# Tuning a nanobody against a ComFB family protein

The starting design is a 124-residue nanobody that sits against a helical face of a late competence development ComFB family protein from Eubacteriales.

Target, possibly a single domain: MQLKNYMEEVVASVIKRVLKDANCCTCEKCINDVTAIALNNLPPRYIVTEEGELYLKFREIQQQYEVDAIAAILRAAEIVKKNPRHA

Starting nanobody: QVQLQESGGGLVQAGESLRLSCAASGGVSSIILQGWFRQAPGKEREFVASISVSSGRTYAMDFVKGRFTISRDNSKNTLYLQMNSLKPEDTAVYYCAAIRRITSSSGSEVRMYWGQGTQVTVSS

Folding the sequences together gives this model.
Amino acid sequence: MQLKNYMEEVVASVIKRVLKDANCCTCEKCINDVTAIALNNLPPRYIVTEEGELYLKFREIQQQYEVDAIAAILRAAEIVKKNPRHA
Amino acid sequence: QVQLQESGGGLVQAGESLRLSCAASGGVSSIILQGWFRQAPGKEREFVASISVSSGRTYAMDFVKGRFTISRDNSKNTLYLQMNSLKPEDTAVYYCAAIRRITSSSGSEVRMYWGQGTQVTVSS
């Protein structure tokens, strides 16, 4: 049984595609920076992973978290664009 | 493929208002989020605001809060941006975007689609 912030998984699952489609840099440094800013601007959603998929059975809740994560990624990408850390 | 068509751009004077529209067609039932971006001359495209299709929750950048309002008519699949108190720095090409959740035999993923853009020019 582990406690984790489910939003970390949600952000990780969509970030590369969202940044690529938005013409944003997808290098590891940019992905990490965008991820950190996005997670810091999302309410955490702690779950227990043993049967945490019970929580994931509710597709409406999963879609809501995904939409929130995508919006946070887009906002975070604007911040990273102004101070990119890649070469 | 979803198709996005913006309209409502034009030339206005500072302090005036404009309302942008974006009509969506093709694959519209899978759109989960829509939004507006803008690109000023010599600058990179920047996110302005987005709205959740199912909940109506909005997400806007601080620089437009209080002046721009994003909304969506779900029955017409049309996204709007009401722009009030326009300033010369709002001059840009405004792009409509849609994010779809696409399901195939190999799984599902999100994909973003862009319109062609509509020009907004605000003179001082």

All structures and changes in binding here are computed, not measured at the bench. Numbering is sequential along each chain, and residues belong to the nanobody unless marked as the target's.

Ile32 and Leu33 of CDR1, Ile99 and Val110 of CDR3, and framework Phe37 and Phe47 cover a hydrophobic patch formed by target Val14, Val67, Ile70 and Leu74. Salt bridges surround it, joining Arg57, Asp62, Arg101 and Arg111 to target Asp68, Arg75, Glu66 and Asp21, respectively.

Each design is built from and compared with the reference, the best design up to that point.

## CDR2 and CDR3 at the edges of the site

The first design combines Ser54Arg with Val110Ile and is predicted to strengthen binding, so it becomes the reference. In CDR2, Ser54 has no steady partner, whereas the longer arginine hydrogen-bonds to target Gln63. Ile110 stays against target Ile70 and trades target Val14 for Arg17. Ser55 and Tyr59 also gain hydrogen bonds to target Gln64. Either swap could be responsible.

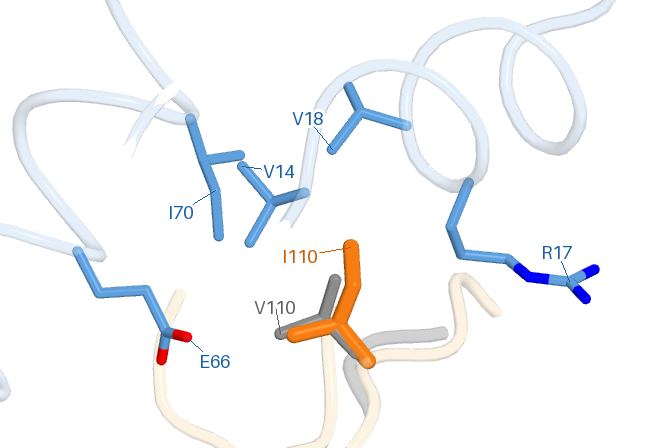
Val110Ile near target Val14, Arg17 and Ile70, with the old side chain gray, the new one orange and the target blue. Throughout, dashed lines are the polar contacts of just the one model drawn; the text follows the consensus of the predictions, so the two can differ.

Arg57Lys with Ile110Tyr comes out behind in the prediction and is dropped. Lysine keeps the salt bridge to target Asp68 but loses arginine's contact with target Gln64. Tyrosine hydrogen-bonds to target Glu66 while leaving target Arg17, and Trp114 loses its bond to the target's Asp21 backbone. A new hydrogen bond does not guarantee a net gain.

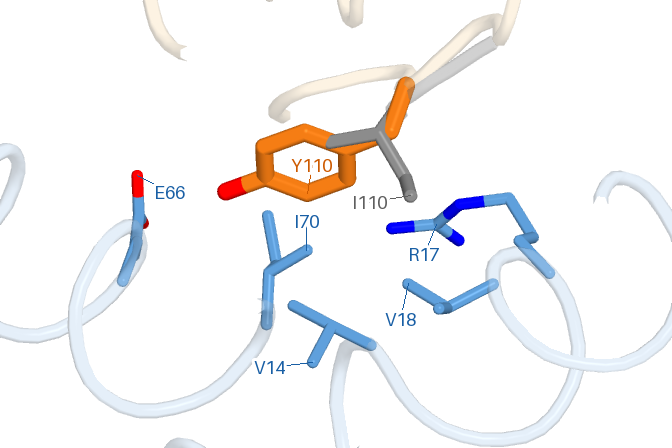
Ile110Tyr beside target Val14, Arg17, Glu66 and Ile70.

## CDR1 and its neighbors over the hydrophobic patch

Leu33Met, made alone, is computed to be favorable and joins the reference. Leucine rests on target Ile70, and methionine touches both that residue and target Val67. Its flexible, unbranched chain may settle more easily into this nonpolar surface.

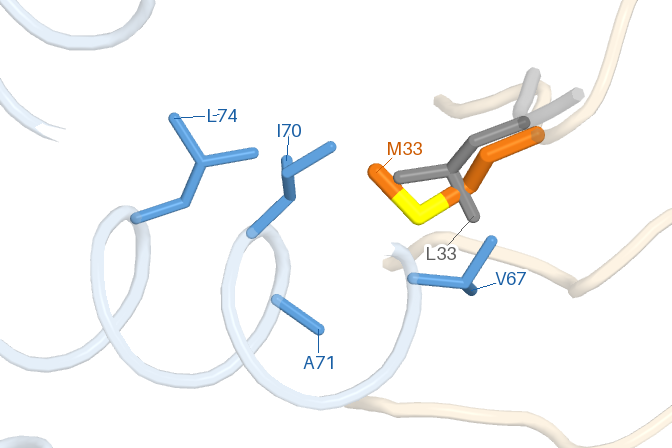
Leu33Met facing target Val67, Ile70, Ala71 and Leu74.

Pairing the reversal Met33Leu with Ile110Pro is predicted to weaken binding, and the reference stands. This time leucine reaches target Val67, Ile70 and Ala71. Proline, which constrains the backbone, keeps target Val14 and Ile70 but gives up target Arg17. Although Arg111 and Met112 gain contacts, Ser52 and Tyr59 lose their hydrogen bonds to target Gln64.

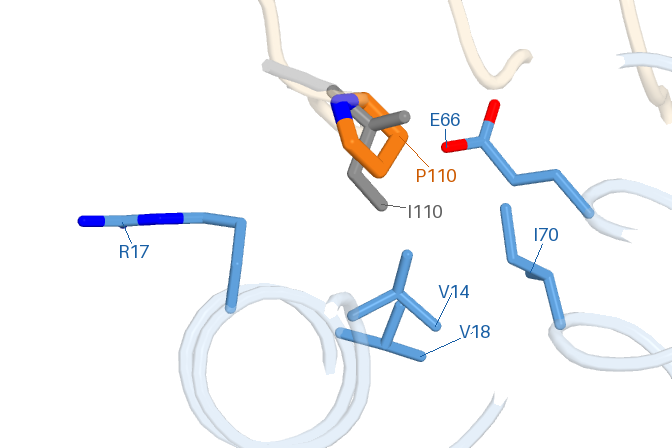
Ile110Pro near target Val14, Arg17 and Ile70.

For Ile32Leu with Arg54His, the predicted effect is negative, so neither is kept. Ile32 lies against target Gln63 and Val67, while leucine retains only Gln63. In the current reference Arg54 forms a salt bridge with target Glu60. Histidine, shorter and mostly uncharged, merely grazes target Gln63.

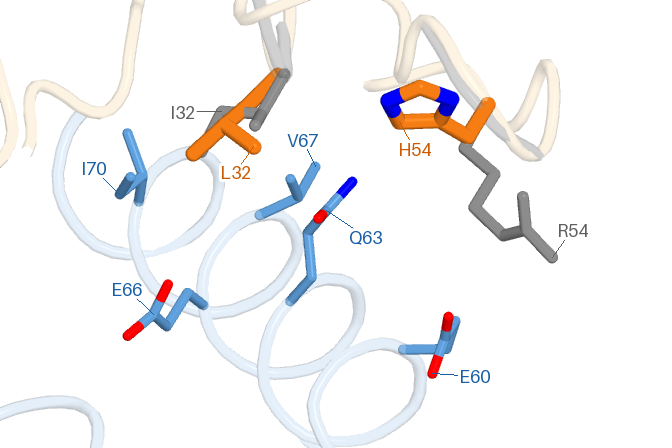
Ile32Leu and Arg54His with target Glu60, Gln63 and Val67.

Ile32Val with Ser52Tyr is computed to be strongly unfavorable and is discarded. The nanobody can no longer be placed reliably, so its new contacts are unknown. Valine shortens a side chain that meets target Gln63 and Val67, and tyrosine may be too bulky where Ser52 hydrogen-bonds to target Gln64.

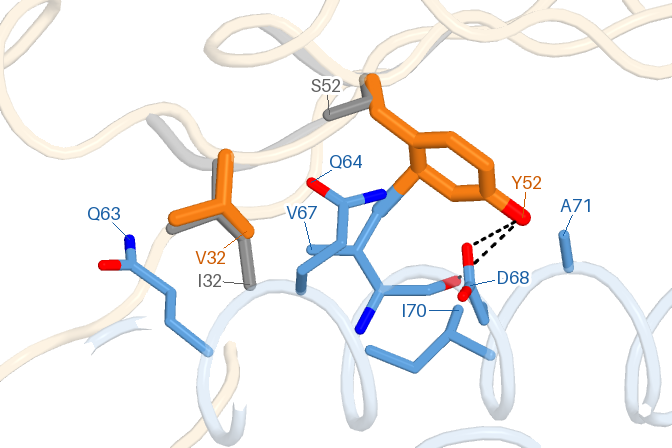
Ser52Tyr and Ile32Val near target Gln63, Gln64 and Val67.

The design carrying Ile32Gln and Tyr59Val is predicted to be harmful and is set aside. Glutamine keeps target Val67 but loses target Gln63. Tyr59 hydrogen-bonds to target Gln64 and Asp68 while lying across target Val67 and Ala71. Valine has neither the hydroxyl nor the ring, and touches only target Ala71 and Arg75. Ser52 and Ser55 also let go of target Gln64.

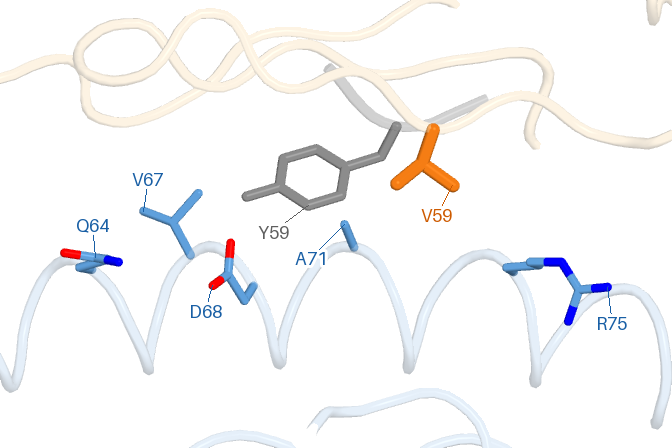
Tyr59Val among target Gln64, Val67, Asp68, Ala71 and Arg75.

Ile32Ser with Arg101Tyr falls far behind in the prediction and is not kept. No dependable binding arrangement emerges. Serine offers little nonpolar surface to target Val67, and tyrosine cannot replace the salt bridge from Arg101 to target Glu66, so either change could contribute.

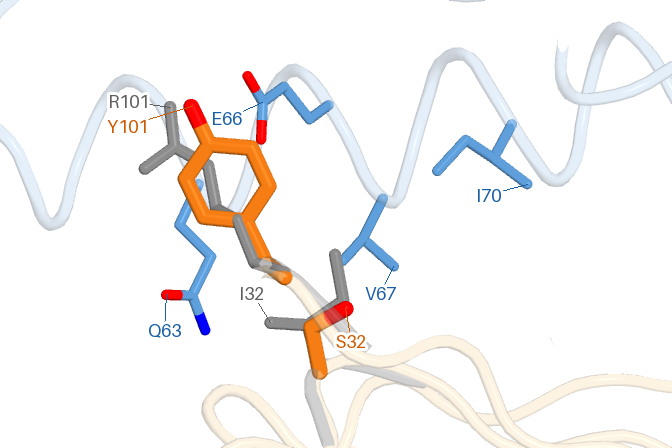
Arg101Tyr and Ile32Ser laid onto the reference's pose, near target Gln63, Glu66 and Val67.

## The polar rim and adjoining positions

Thr103Tyr, in CDR3, is predicted to be harmless but no help, leaving the reference unchanged. Threonine has no stable contact, and tyrosine only brushes target Arg59. The position probably lies too far out to matter much.

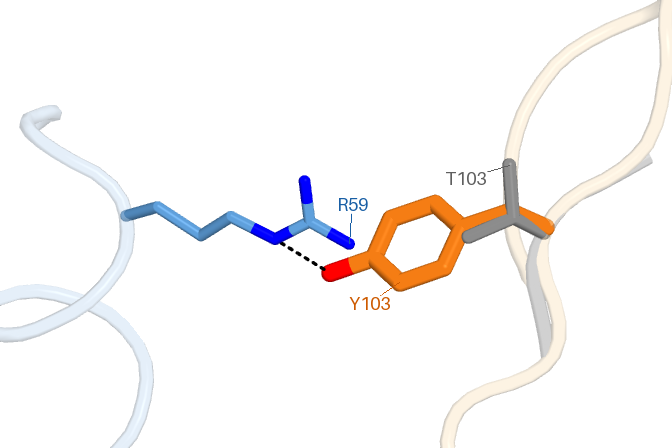
Thr103Tyr near target Arg59.

Together, Met33Ile and Arg57Asn are predicted to weaken binding sharply, and both are dropped. Isoleucine meets target Val67 and Ile70, as methionine does. The short, neutral asparagine loses the salt bridge to target Asp68, and Ser52, Ser55 and Tyr59 all lose their bonds to target Gln64. The visible damage is in CDR2, though the swaps are not tested separately.

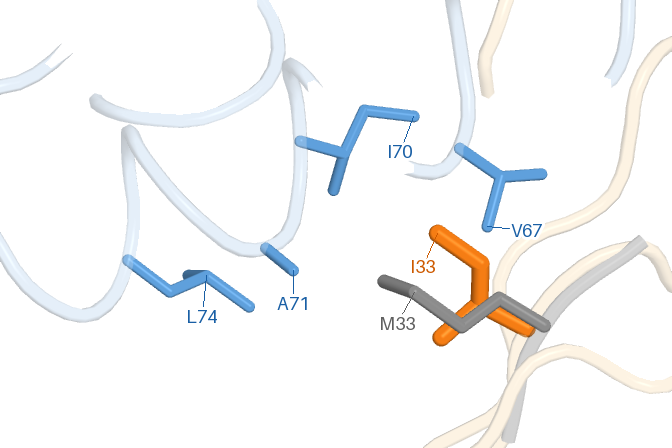
Met33Ile facing target Val67, Ile70, Ala71 and Leu74.

The predicted effect of Arg54Glu with Ile99Leu is strongly negative, and the reference holds. Leucine preserves isoleucine's contact with target Ile70. Glutamate replaces the salt bridge to target Glu60 with a like charge that hardly meets it, suggesting repulsion. The CDR2 hydrogen bonds to target Gln64 vanish again.

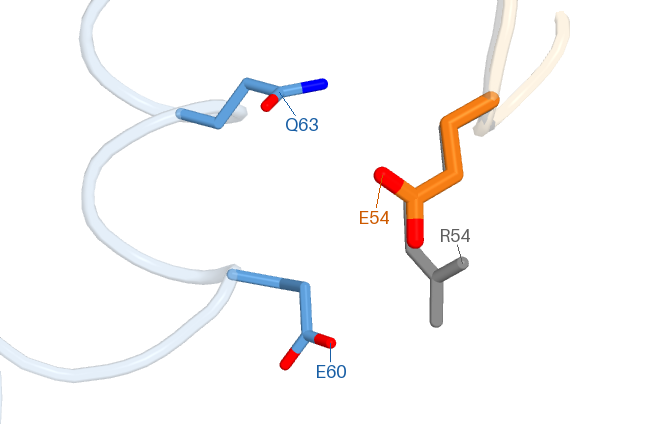
Arg54Glu beside target Glu60 and Gln63.

Ser55Ala with Arg111His is computed to be unfavorable and goes no further. Histidine replaces an awkward like-charge approach to target Arg17 with a hydrogen bond, which looks attractive in isolation. Alanine, however, lacks the hydroxyl that bonds to target Gln64, and Ser52 and Tyr59 lose that partner too. These losses may outweigh any relief at position 111.

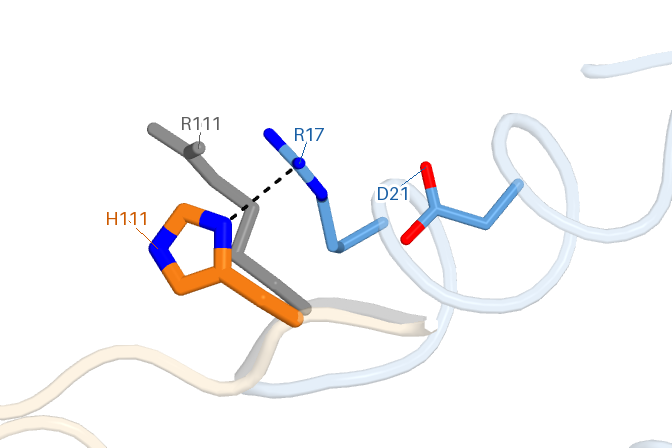
Arg111His near target Arg17 and Asp21.

## CDR3 along the helical face

Ile99Phe with Thr103Tyr comes out ahead in the prediction, and both enter the reference. Isoleucine touches only target Ile70, whereas the phenylalanine ring extends to target Leu74 and covers more of the hydrophobic patch. Ile110 also trades target Arg17 for Glu66. Tyr103 has no lasting contact and makes no appreciable difference alone, so Phe99 is the likely source of the gain.

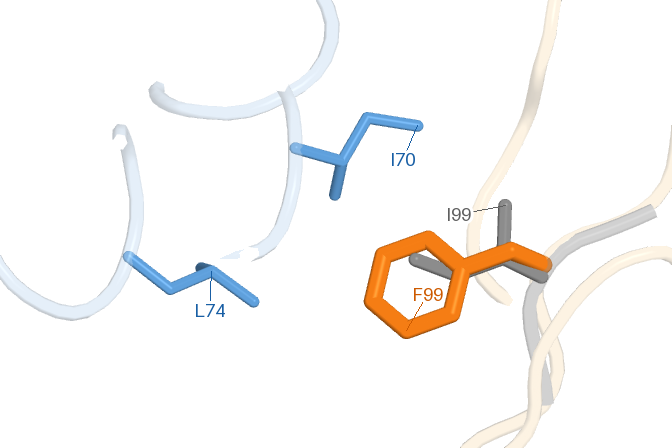
Ile99Phe against target Ile70 and Leu74.

On its own, Met112Lys is predicted to be harmful and is rejected. Methionine nestles against target Asp21 and Ala22, and its backbone hydrogen-bonds to that aspartate. Lysine still touches the aspartate but forms no salt bridge, and it loses both the backbone bond and the alanine contact. Trp114 loses its bond to the target's Asp21 backbone as well. Despite the nearby acid, this spot seems to prefer a nonpolar side chain.

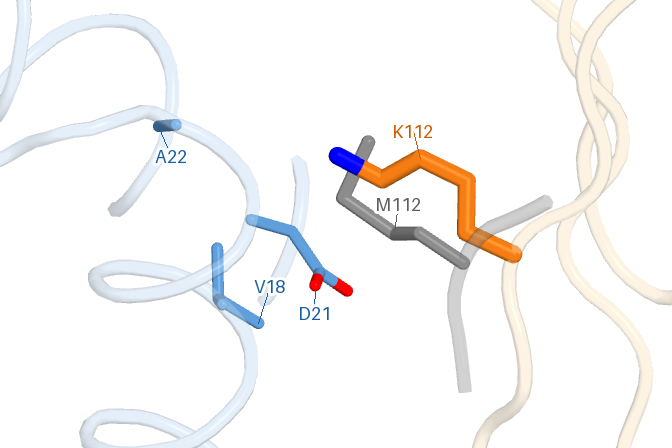
Met112Lys beside target Val18, Asp21 and Ala22.

Combining Tyr59Arg and Ile110Asp is computed to be very unfavorable, so neither carries forward. The modelled placement is too uncertain to read contacts from. Arginine removes the ring lying over target Val67 and Ala71, while aspartate would put a negative charge beside target Glu66 and the nonpolar Ile70. Both are plausible causes.

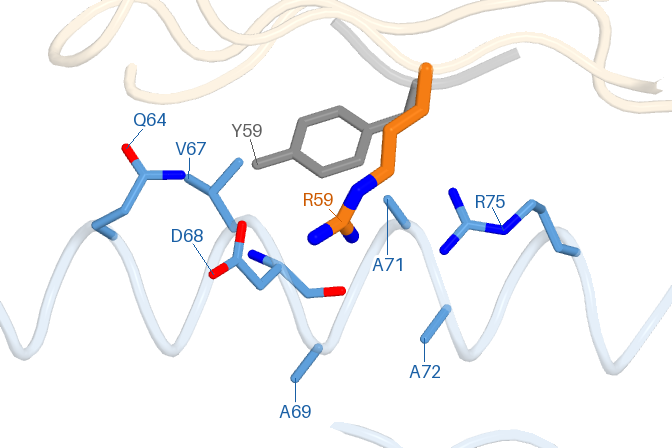
Tyr59Arg laid onto the reference's pose, near target Gln64, Val67, Asp68 and Ala71.

## Around target Gln64 and Val67

Ser52Gln with Arg57Gln is predicted to weaken binding, and the reference stays. Gln52 keeps serine's hydrogen bond to target Gln64, adds another to target Asp68 and touches target Val67. Gln57, however, gives up the salt bridge to that aspartate, and Ser55 and Tyr59 lose their bonds to target Gln64. A neutral hydrogen bond may be a poor substitute for the charge pair.

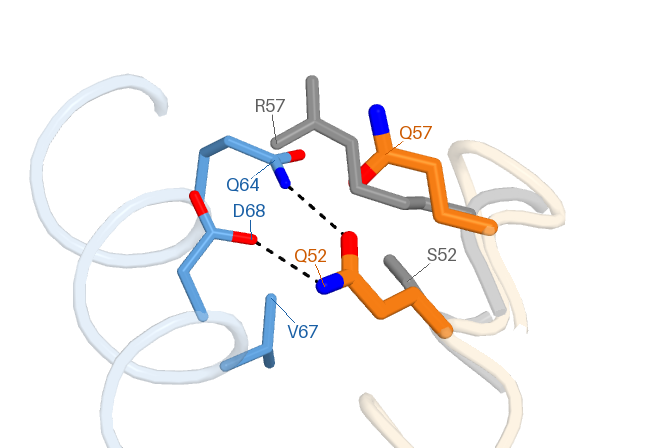
Ser52Gln and Arg57Gln with target Gln64, Val67 and Asp68.

Met33Leu, now alone, comes out behind in the prediction, so methionine remains. Both side chains contact target Val67 and Ile70, so their direct partners do not explain the difference. Elsewhere, Ser52 and Tyr59 lose their bonds to target Gln64, and Phe47 loses touch with target Arg75. Leucine may subtly change how the whole nanobody sits.

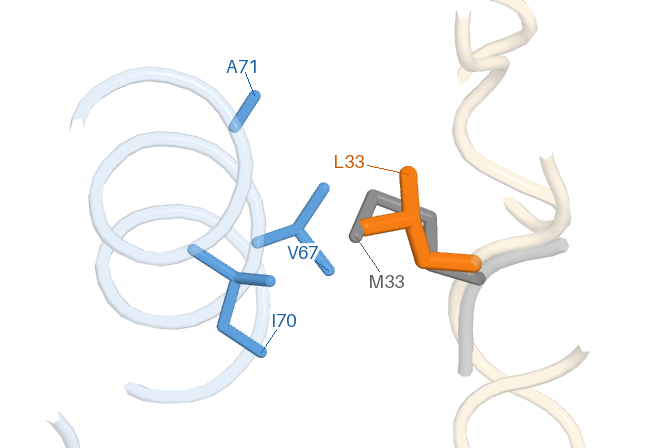
Met33Leu facing target Val67, Ile70 and Ala71.

## The resulting complex

The best design overall carries Leu33Met, Ser54Arg, Ile99Phe, Thr103Tyr and Val110Ile. It comes out far ahead of the start in the prediction, with a confidently modelled interface.

Final nanobody: QVQLQESGGGLVQAGESLRLSCAASGGVSSIIMQGWFRQAPGKEREFVASISVRSGRTYAMDFVKGRFTISRDNSKNTLYLQMNSLKPEDTAVYYCAAFRRIYSSSGSEIRMYWGQGTQVTVSS

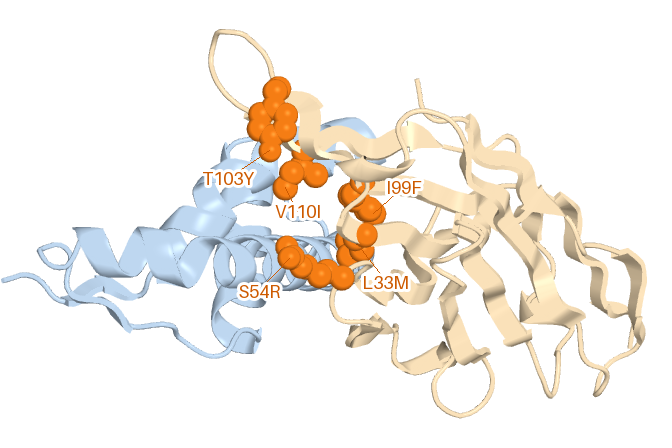
The whole final complex, with the target pale blue, the nanobody pale orange and the side chains that differ from the start as orange spheres.

## What this target wants

The predictions favor nonpolar cover over target Val67, Ile70 and Leu74, provided by Ile32, Met33, Phe99 and Ile110 alongside the untested Phe37 and Phe47. Support is clearest for flexible methionine at 33, an aromatic ring at 99 and methionine over lysine at 112. Position 103 appears tolerant.

Around that patch, the favored designs keep arginines at 54, 57 and 101, facing target Glu60, Asp68 and Glu66. They also keep the hydroxyls of Ser52, Ser55 and Tyr59 directed at target Gln64, a network that frays in many unfavorable designs. Most of these preferences come from paired swaps and are therefore less certain.

The predictions argue against shrinking Ile32, placing a bulky ring at 52, removing the tyrosine at 59, neutralizing the arginines that face acids, or putting a negative charge at 54 or 110.